# Mutating a minibinder against FliT

The target was the protein FliT from *Scandinavium goeteborgense*.

Target sequence: MDNAVVVQLEELLTRNHTLFELAEQEAWDVFADEVEAYSARLKTMVDVDFTHLESTEREMAAQLLETLLIQDARLRQCIQARLNTLSGEMSSLRKNRRSAHAYTAV

Starting binder sequence: EEEEEEEEEEEALETVREAQRLADLADEMFEIKMGLLTNVLGGGGDRVEKLVDELEKLSRETGRALREILEDADDDDDDD

A model of the two together, with the target as the first chain:
Amino acid sequence: MDNAVVVQLEELLTRNHTLFELAEQEAWDVFADEVEAYSARLKTMVDVDFTHLESTEREMAAQLLETLLIQDARLRQCIQARLNTLSGEMSSLRKNRRSAHAYTAV
Amino acid sequence: EEEEEEEEEEEALETVREAQRLADLADEMFEIKMGLLTNVLGGGGDRVEKLVDELEKLSRETGRALREILEDADDDDDDD
Repeated sequence: MDNAVVVQLEELLTRNHTLFELAEQEAWDVFADEVEAYSARLKTMVDVDFTHLESTEREMAAQLLETLLIQDARLRQCIQARLNTLSGEMSSLRKNRRSAHAYTAV
Repeated sequence: EEEEEEEEEEEALETVREAQRLADLADEMFEIKMGLLTNVLGGGGDRVEKLVDELEKLSRETGRALREILEDADDDDDDD
């Protein structure tokens, strides 16, 4: 009955693993969609009351949340990798624009 | 020429929107996970404090990357 919190946290860990795989595959459109789904699942947990859990379940939840926070560092590195590719896209767009301006502005 | 400039501006806006969305989601997820861990532990310990410090550093790095993308977009506006 009260194990729903632990199950939800374990699901989030599984979704983390999916996100890491998507970033490794550079499947960025799917990655962005999965990040949004992951965030929505997290939001369902914002109001969880841990004080009503048995001490064993609360300890398990704490360990899972620590793992999720450790994995958050890797998740941010995945997001940073995507931002790096977007930065390259902006640089390419700007290079193309400068070439067009130089030709037409004279 | 006008059509090419409009297409490039639209692509730049889409790039900025995606970067903004991802940066916002990263910050939101971090804050939710922080709040949940703080609630379950009833406050911070040394282990929690170290994790928070590392993640705050990564959050600042994400913000810098987003600002660089936004600055590239502003340079395009200044030339027009």

All structures and binding outcomes described here were predicted by computation, and none was measured.

## Round 1: Glu11 to Ile

On this prediction, Glu11 to Ile made binding no different from that of the starting design. In the binder's first helix, Glu11 lay against the target's Leu93, and isoleucine did the same. A more hydrophobic side chain found no new partner, and the starting design remained the current lead.

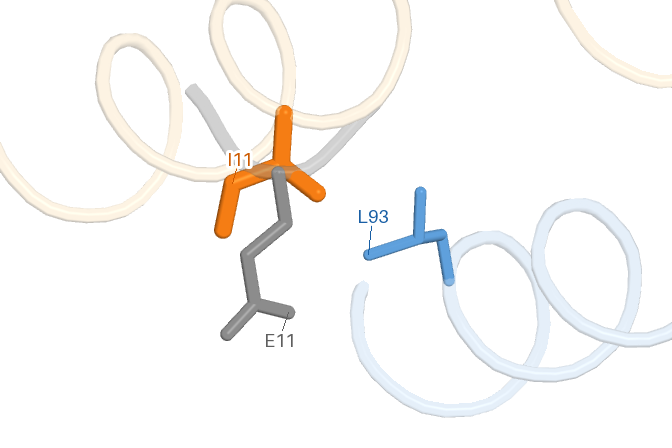
Glu11 to Ile beside target Leu93, with the old side chain in gray, the new one in orange and the target in blue. These views use one predicted model apiece and draw its polar contacts as dashes; the text goes by what most predictions agree on, which may be fewer bonds.

## Round 2: Glu5 to Ala and Arg47 to Gln

In the model, this double variant seemed to bind about as strongly as the current lead. Glu5 had only grazed target His101, while Arg47, in the binder's loop, had formed a salt bridge with target Glu66. Neither replacement held a steady contact. The binder shifted, however, and its Glu9 paired with target Arg94 and Arg97, possibly offsetting the loss. Neither mutation was kept.

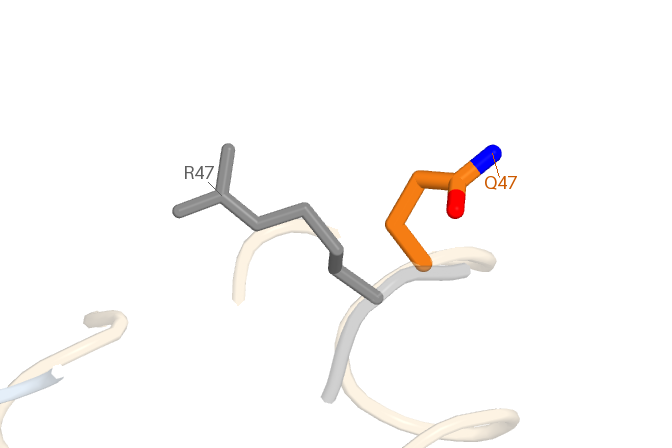
Arg47 to Gln, with the old binder overlaid on the new pose and no target residue near enough to draw.

## Round 3: Glu18 to Tyr

What Glu18 to Tyr did, basically, was leave predicted binding as it was. The first-helix glutamate had bridged to target Arg82 but also sat near the like-charged Asp29. Tyrosine kept the contact with target Leu86 and added Ala32. Removing an attraction and a repulsion together may have evened out, and the lead kept Glu18.

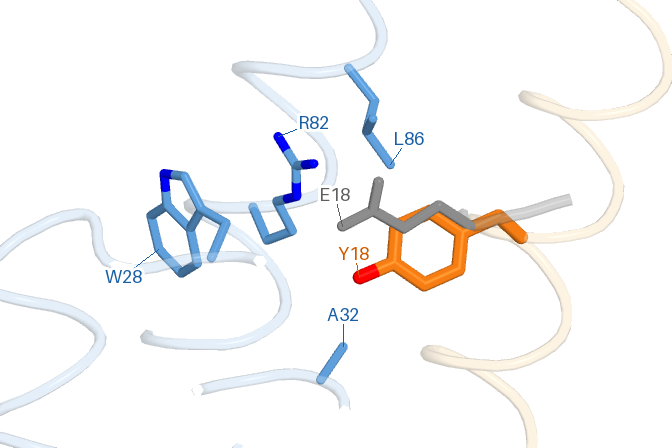
Glu18 to Tyr among target Trp28, Ala32, Arg82 and Leu86.

## Round 4: Leu36 to Asp

Predicted affinity following Leu36 to Asp decreased relative to the current lead. Late in the first helix, leucine had nestled against the target's Met45, Phe50 and Leu65, whereas aspartate made no stable contact. A short, charged side chain is costly to strip of water, and this oily patch probably offered nothing in return. The mutation was dropped.

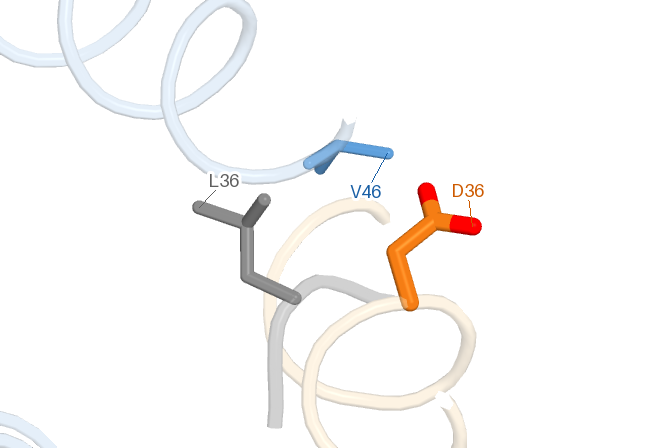
Leu36 to Asp near target Val46, with the old binder overlaid on the new pose.

## Round 5: Ile32 to Leu and Leu36 to Ile

On this prediction, Ile32 to Leu with Leu36 to Ile made no real difference to binding. Binder position 32 kept target Leu42 and Lys43 but traded Val46 for Ser39. One turn along, position 36 kept target Met45 and Leu65, lost Phe50, and gained Leu42 and Val46. The packing was rearranged but stayed largely hydrophobic, and the pair was not carried forward.

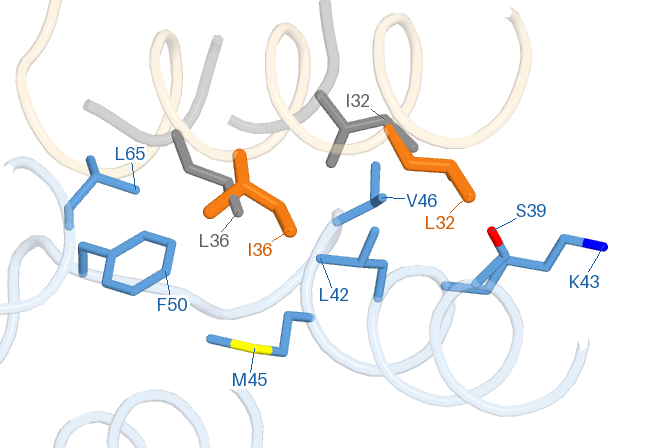
Ile32 to Leu and Leu36 to Ile, with target Ser39, Leu42, Lys43, Met45, Val46, Phe50 and Leu65.

## Round 6: Ala73 to Gln

The Ala73 to Gln variant seemed, as modelled, to bind about as well as the current lead. Both side chains rested on target Met90 from the second helix, so the extra length reached nothing new. Nearby, binder Asp72 lost touch with that methionine, and binder Asp75 lost its salt bridge to target Arg94. Alanine stayed.

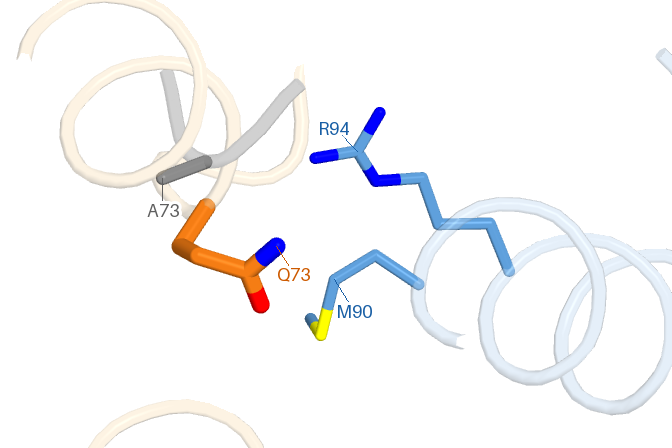
Ala73 to Gln beside target Met90 and Arg94.

## Round 7: Asp75 to Ser

Asp75 to Ser basically left computed binding unchanged. Near the end of the second helix, aspartate had paired with target Arg94, which serine only brushed. That salt bridge apparently contributed little, as is common when water competes for both charges. The lead did not change.

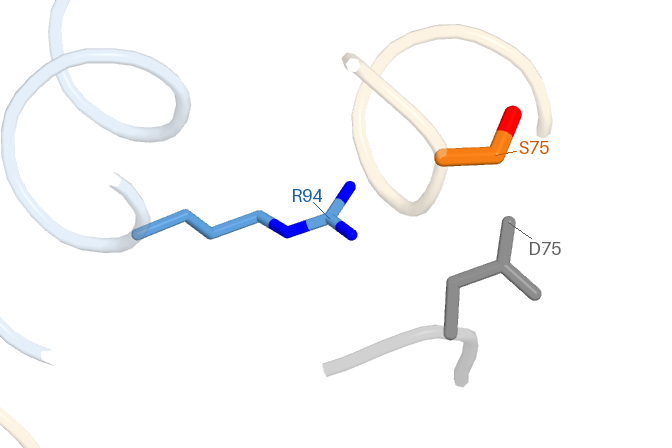
Asp75 to Ser near target Arg94, with the old binder overlaid on the new pose.

## Round 8: Arg21 to Gln and Asp80 to Ala

Expected affinity following Arg21 to Gln and Asp80 to Ala was maintained at about the current lead's level. In the first helix, a salt bridge to target Glu36 became a hydrogen bond, so a polar link survived. At the binder's tail, alanine gave up only a glancing contact with target His101. Neither mutation was retained.

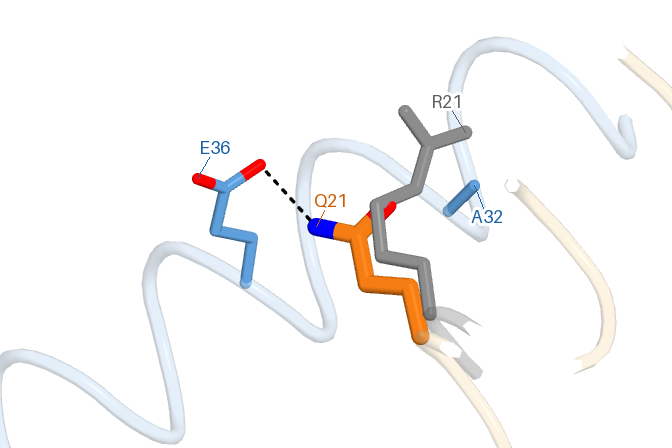
Arg21 to Gln beside target Ala32 and Glu36.

## Round 9: Leu36 to Ile

On this prediction, Leu36 to Ile alone made binding no different. Isoleucine held on to target Met45 and Leu65 and exchanged Phe50 for Val46. Set beside the aspartate result, this suggested that the patch needed a hydrophobic partner but tolerated a change in branching. Leucine remained in the lead.

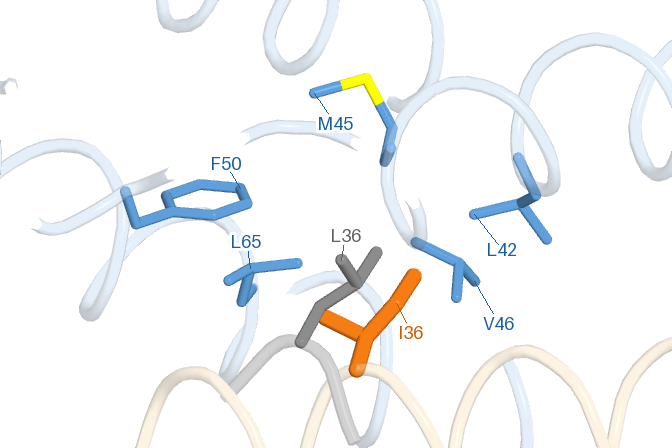
Leu36 to Ile among target Leu42, Met45, Val46, Phe50 and Leu65.

## Round 10: Glu11 to Gln

It seemed from the model that the Glu11 to Gln variant bound about as strongly as the current lead. Glutamine leaned on target Leu93, just as glutamate and isoleucine had. The negative charge at this position therefore looked dispensable, but removing it brought no gain, and the mutation was set aside.

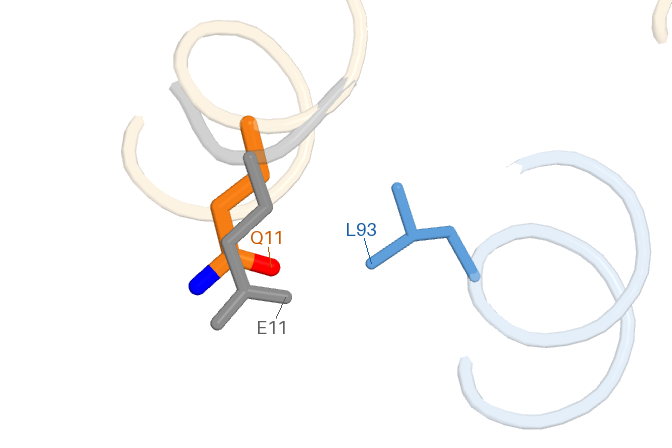
Glu11 to Gln beside target Leu93.

## Round 11: Thr15 to Val

What Thr15 to Val did was boost predicted binding. Both residues sat in the first helix against target Leu86 and Met90, so no new partner explained the gain. Valine has nearly the shape of threonine, with a methyl group in place of the hydroxyl, and it probably suited these nonpolar neighbours better. This variant became the current lead.

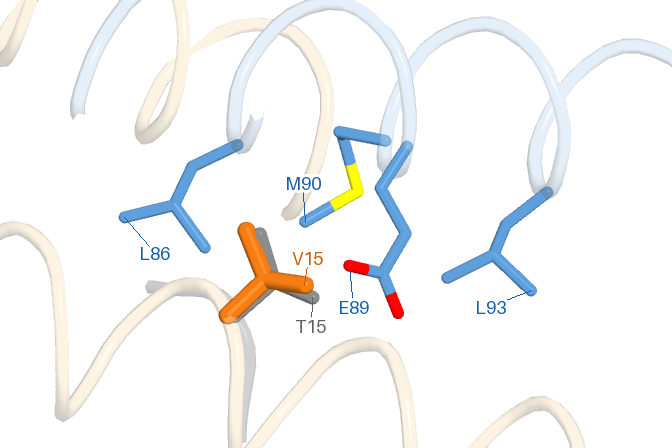
Thr15 to Val among target Leu86, Glu89, Met90 and Leu93.

## Round 12: Glu11 to Arg and Ala23 to Val

Computed affinity following Glu11 to Arg and Ala23 to Val increased over that of the current lead. Arg11 kept the contact with target Leu93 and formed a salt bridge with Glu89, although it also approached the target's positively charged Arg82. Further along the first helix, Val23 reached target Leu83, where alanine had had no steady partner.

The charge pair, the added hydrophobic contact or both could have been responsible, since neither mutation was tested alone. Both joined Val15 in the new lead.

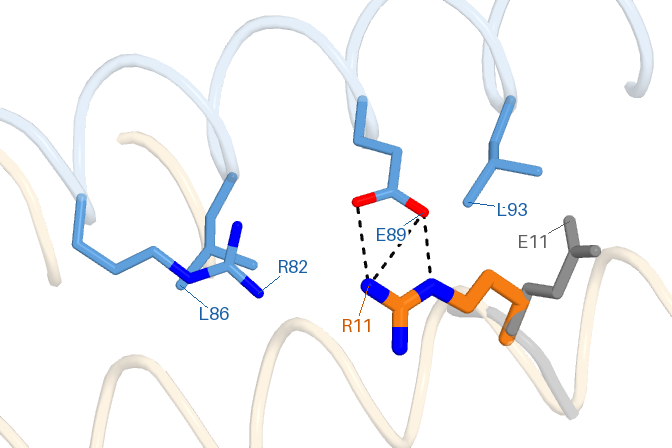
Glu11 to Arg among target Arg82, Leu86, Glu89 and Leu93.

## Round 13: Thr62 to His

On this prediction, Thr62 to His made binding weaker. From the second helix, threonine had touched target Gln80 and Leu83. Histidine kept Gln80 but met target Arg76 in place of Leu83. The bulkier ring may have fitted poorly, giving up a hydrophobic contact for a less useful one. The lead kept threonine.

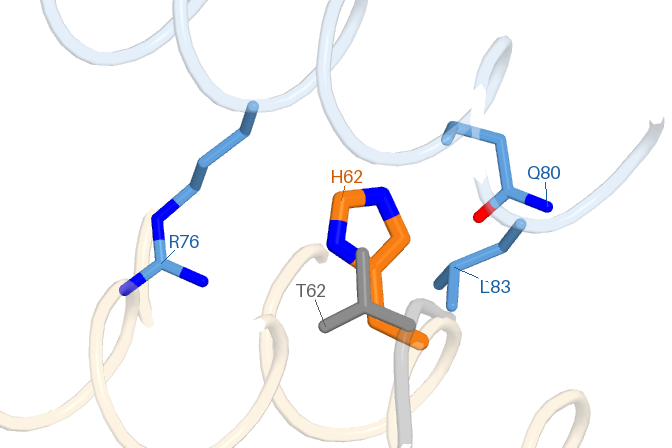
Thr62 to His beside target Arg76, Gln80 and Leu83.

## Round 14: Ile32 to Leu

The Ile32 to Leu variant seemed, in the model, to bind more strongly than the current lead. Leucine again kept target Leu42 and Lys43 and swapped Val46 for Ser39. Elsewhere, binder Arg21 and Leu25 gained target Ala32, and binder Leu22 moved from target Arg82 to Trp28, while some other contacts were lost.

The first helix may have settled better as a whole. The same mutation had brought no gain in round 5, alongside Ile36 and on the starting sequence, so its benefit apparently depended on the rest of the binder. Leu32 was carried forward.

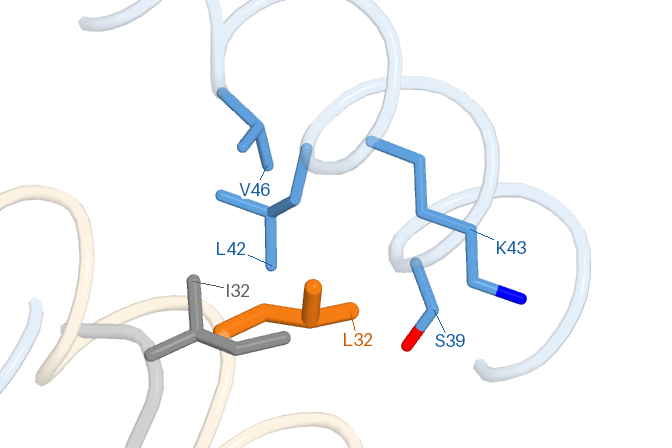
Ile32 to Leu among target Ser39, Leu42, Lys43 and Val46.

## Round 15: Val40 to Ile

Val40 to Ile essentially left modelled binding where it was. At the end of the first helix, both residues touched target Phe50 and Ala61 and made a backbone hydrogen bond with Arg58. Isoleucine, though larger, lost valine's contacts with target Ala62 and Leu65. The extra bulk offered no evident advantage and was not adopted.

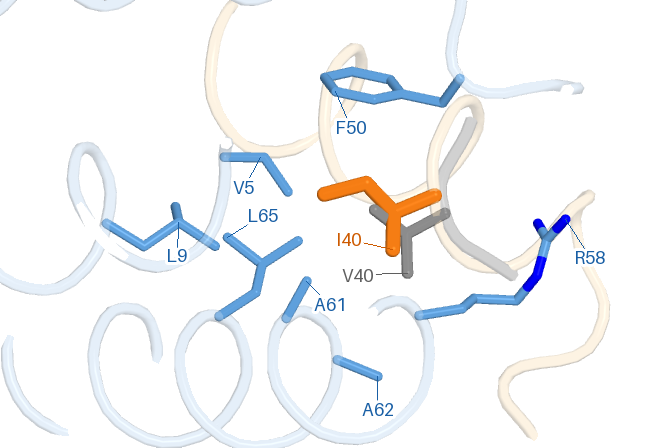
Val40 to Ile, with target residues including Phe50, Arg58, Ala61, Ala62 and Leu65.

## Round 16: Ala26 to Glu

With the current lead as reference, predicted affinity decreased following Ala26 to Glu. Midway along the first helix, alanine had lain against target Arg76 and made a backbone hydrogen bond to it. Glutamate gained a salt bridge to that arginine and touched target Ile79, but lost the hydrogen bond and came close to the target's Asp72. Binder Thr62 also lost its packing against Arg76. Repulsion and crowding plausibly outweighed the new charge pair, and alanine stayed.

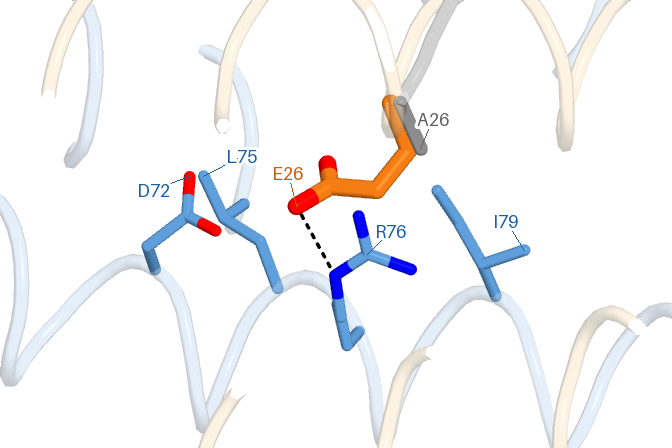
Ala26 to Glu among target Asp72, Leu75, Arg76 and Ile79.

## Round 17: Leu36 to Ile

On this prediction, Leu36 to Ile made binding no different from that of the current lead, which now carried Leu32. Isoleucine retained target Met45, Phe50 and Leu65 and added Leu42 and Val46. The wider set of contacts did not translate into a gain, so Leu36 was kept.

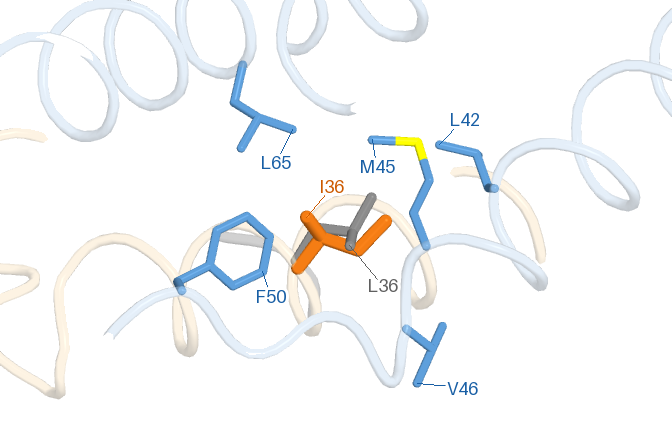
Leu36 to Ile beside target Leu42, Met45, Val46, Phe50 and Leu65.

## The resulting design

The best design was the lead from round 14, which combined Glu11 to Arg, Thr15 to Val, Ala23 to Val and Ile32 to Leu. It was predicted to bind far better than the starting design, and its interface was modelled with confidence.

Final binder sequence: EEEEEEEEEERALEVVREAQRLVDLADEMFELKMGLLTNVLGGGGDRVEKLVDELEKLSRETGRALREILEDADDDDDDD

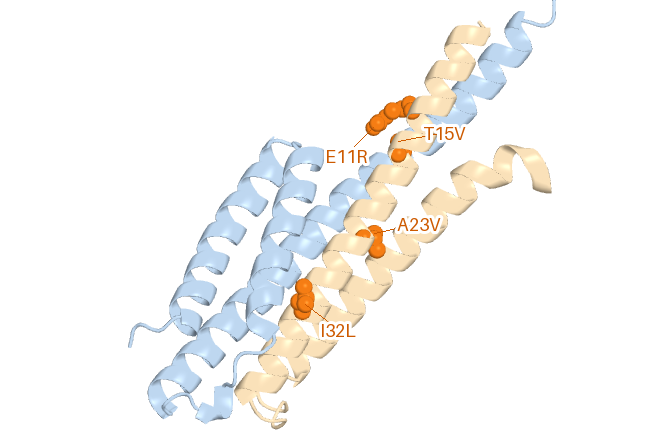
The whole final complex, with the target in pale blue, the binder in pale orange and the side chains that differ from the start as orange spheres.

## What the predictions favored against FliT

The predictions favored a hydrophobic face along the binder's first helix. Valine suited position 15, against target Leu86 and Met90. Leucine suited position 32, against target Ser39, Leu42 and Lys43, at least in the improved lead. Position 36 accepted leucine or isoleucine at the patch around target Met45 and Leu65. Arg11, near target Glu89, and Val23, on target Leu83, were favored as a pair.

At the centre, the models preferred a small Ala26 beside target Arg76 and a compact Thr62 beside Gln80 and Leu83. Binder Lys33 linked to target Tyr38 and Asp72, while binder Leu25, Met29, Leu37, Leu55, Leu58 and Ile69 supplied further packing, though none of these was varied.

The changes to avoid were aspartate at binder position 36, glutamate at 26 and histidine at 62. Salt bridges from binder Arg47 and Asp75 appeared dispensable, and an added contact or charge pair did not by itself mean stronger predicted binding.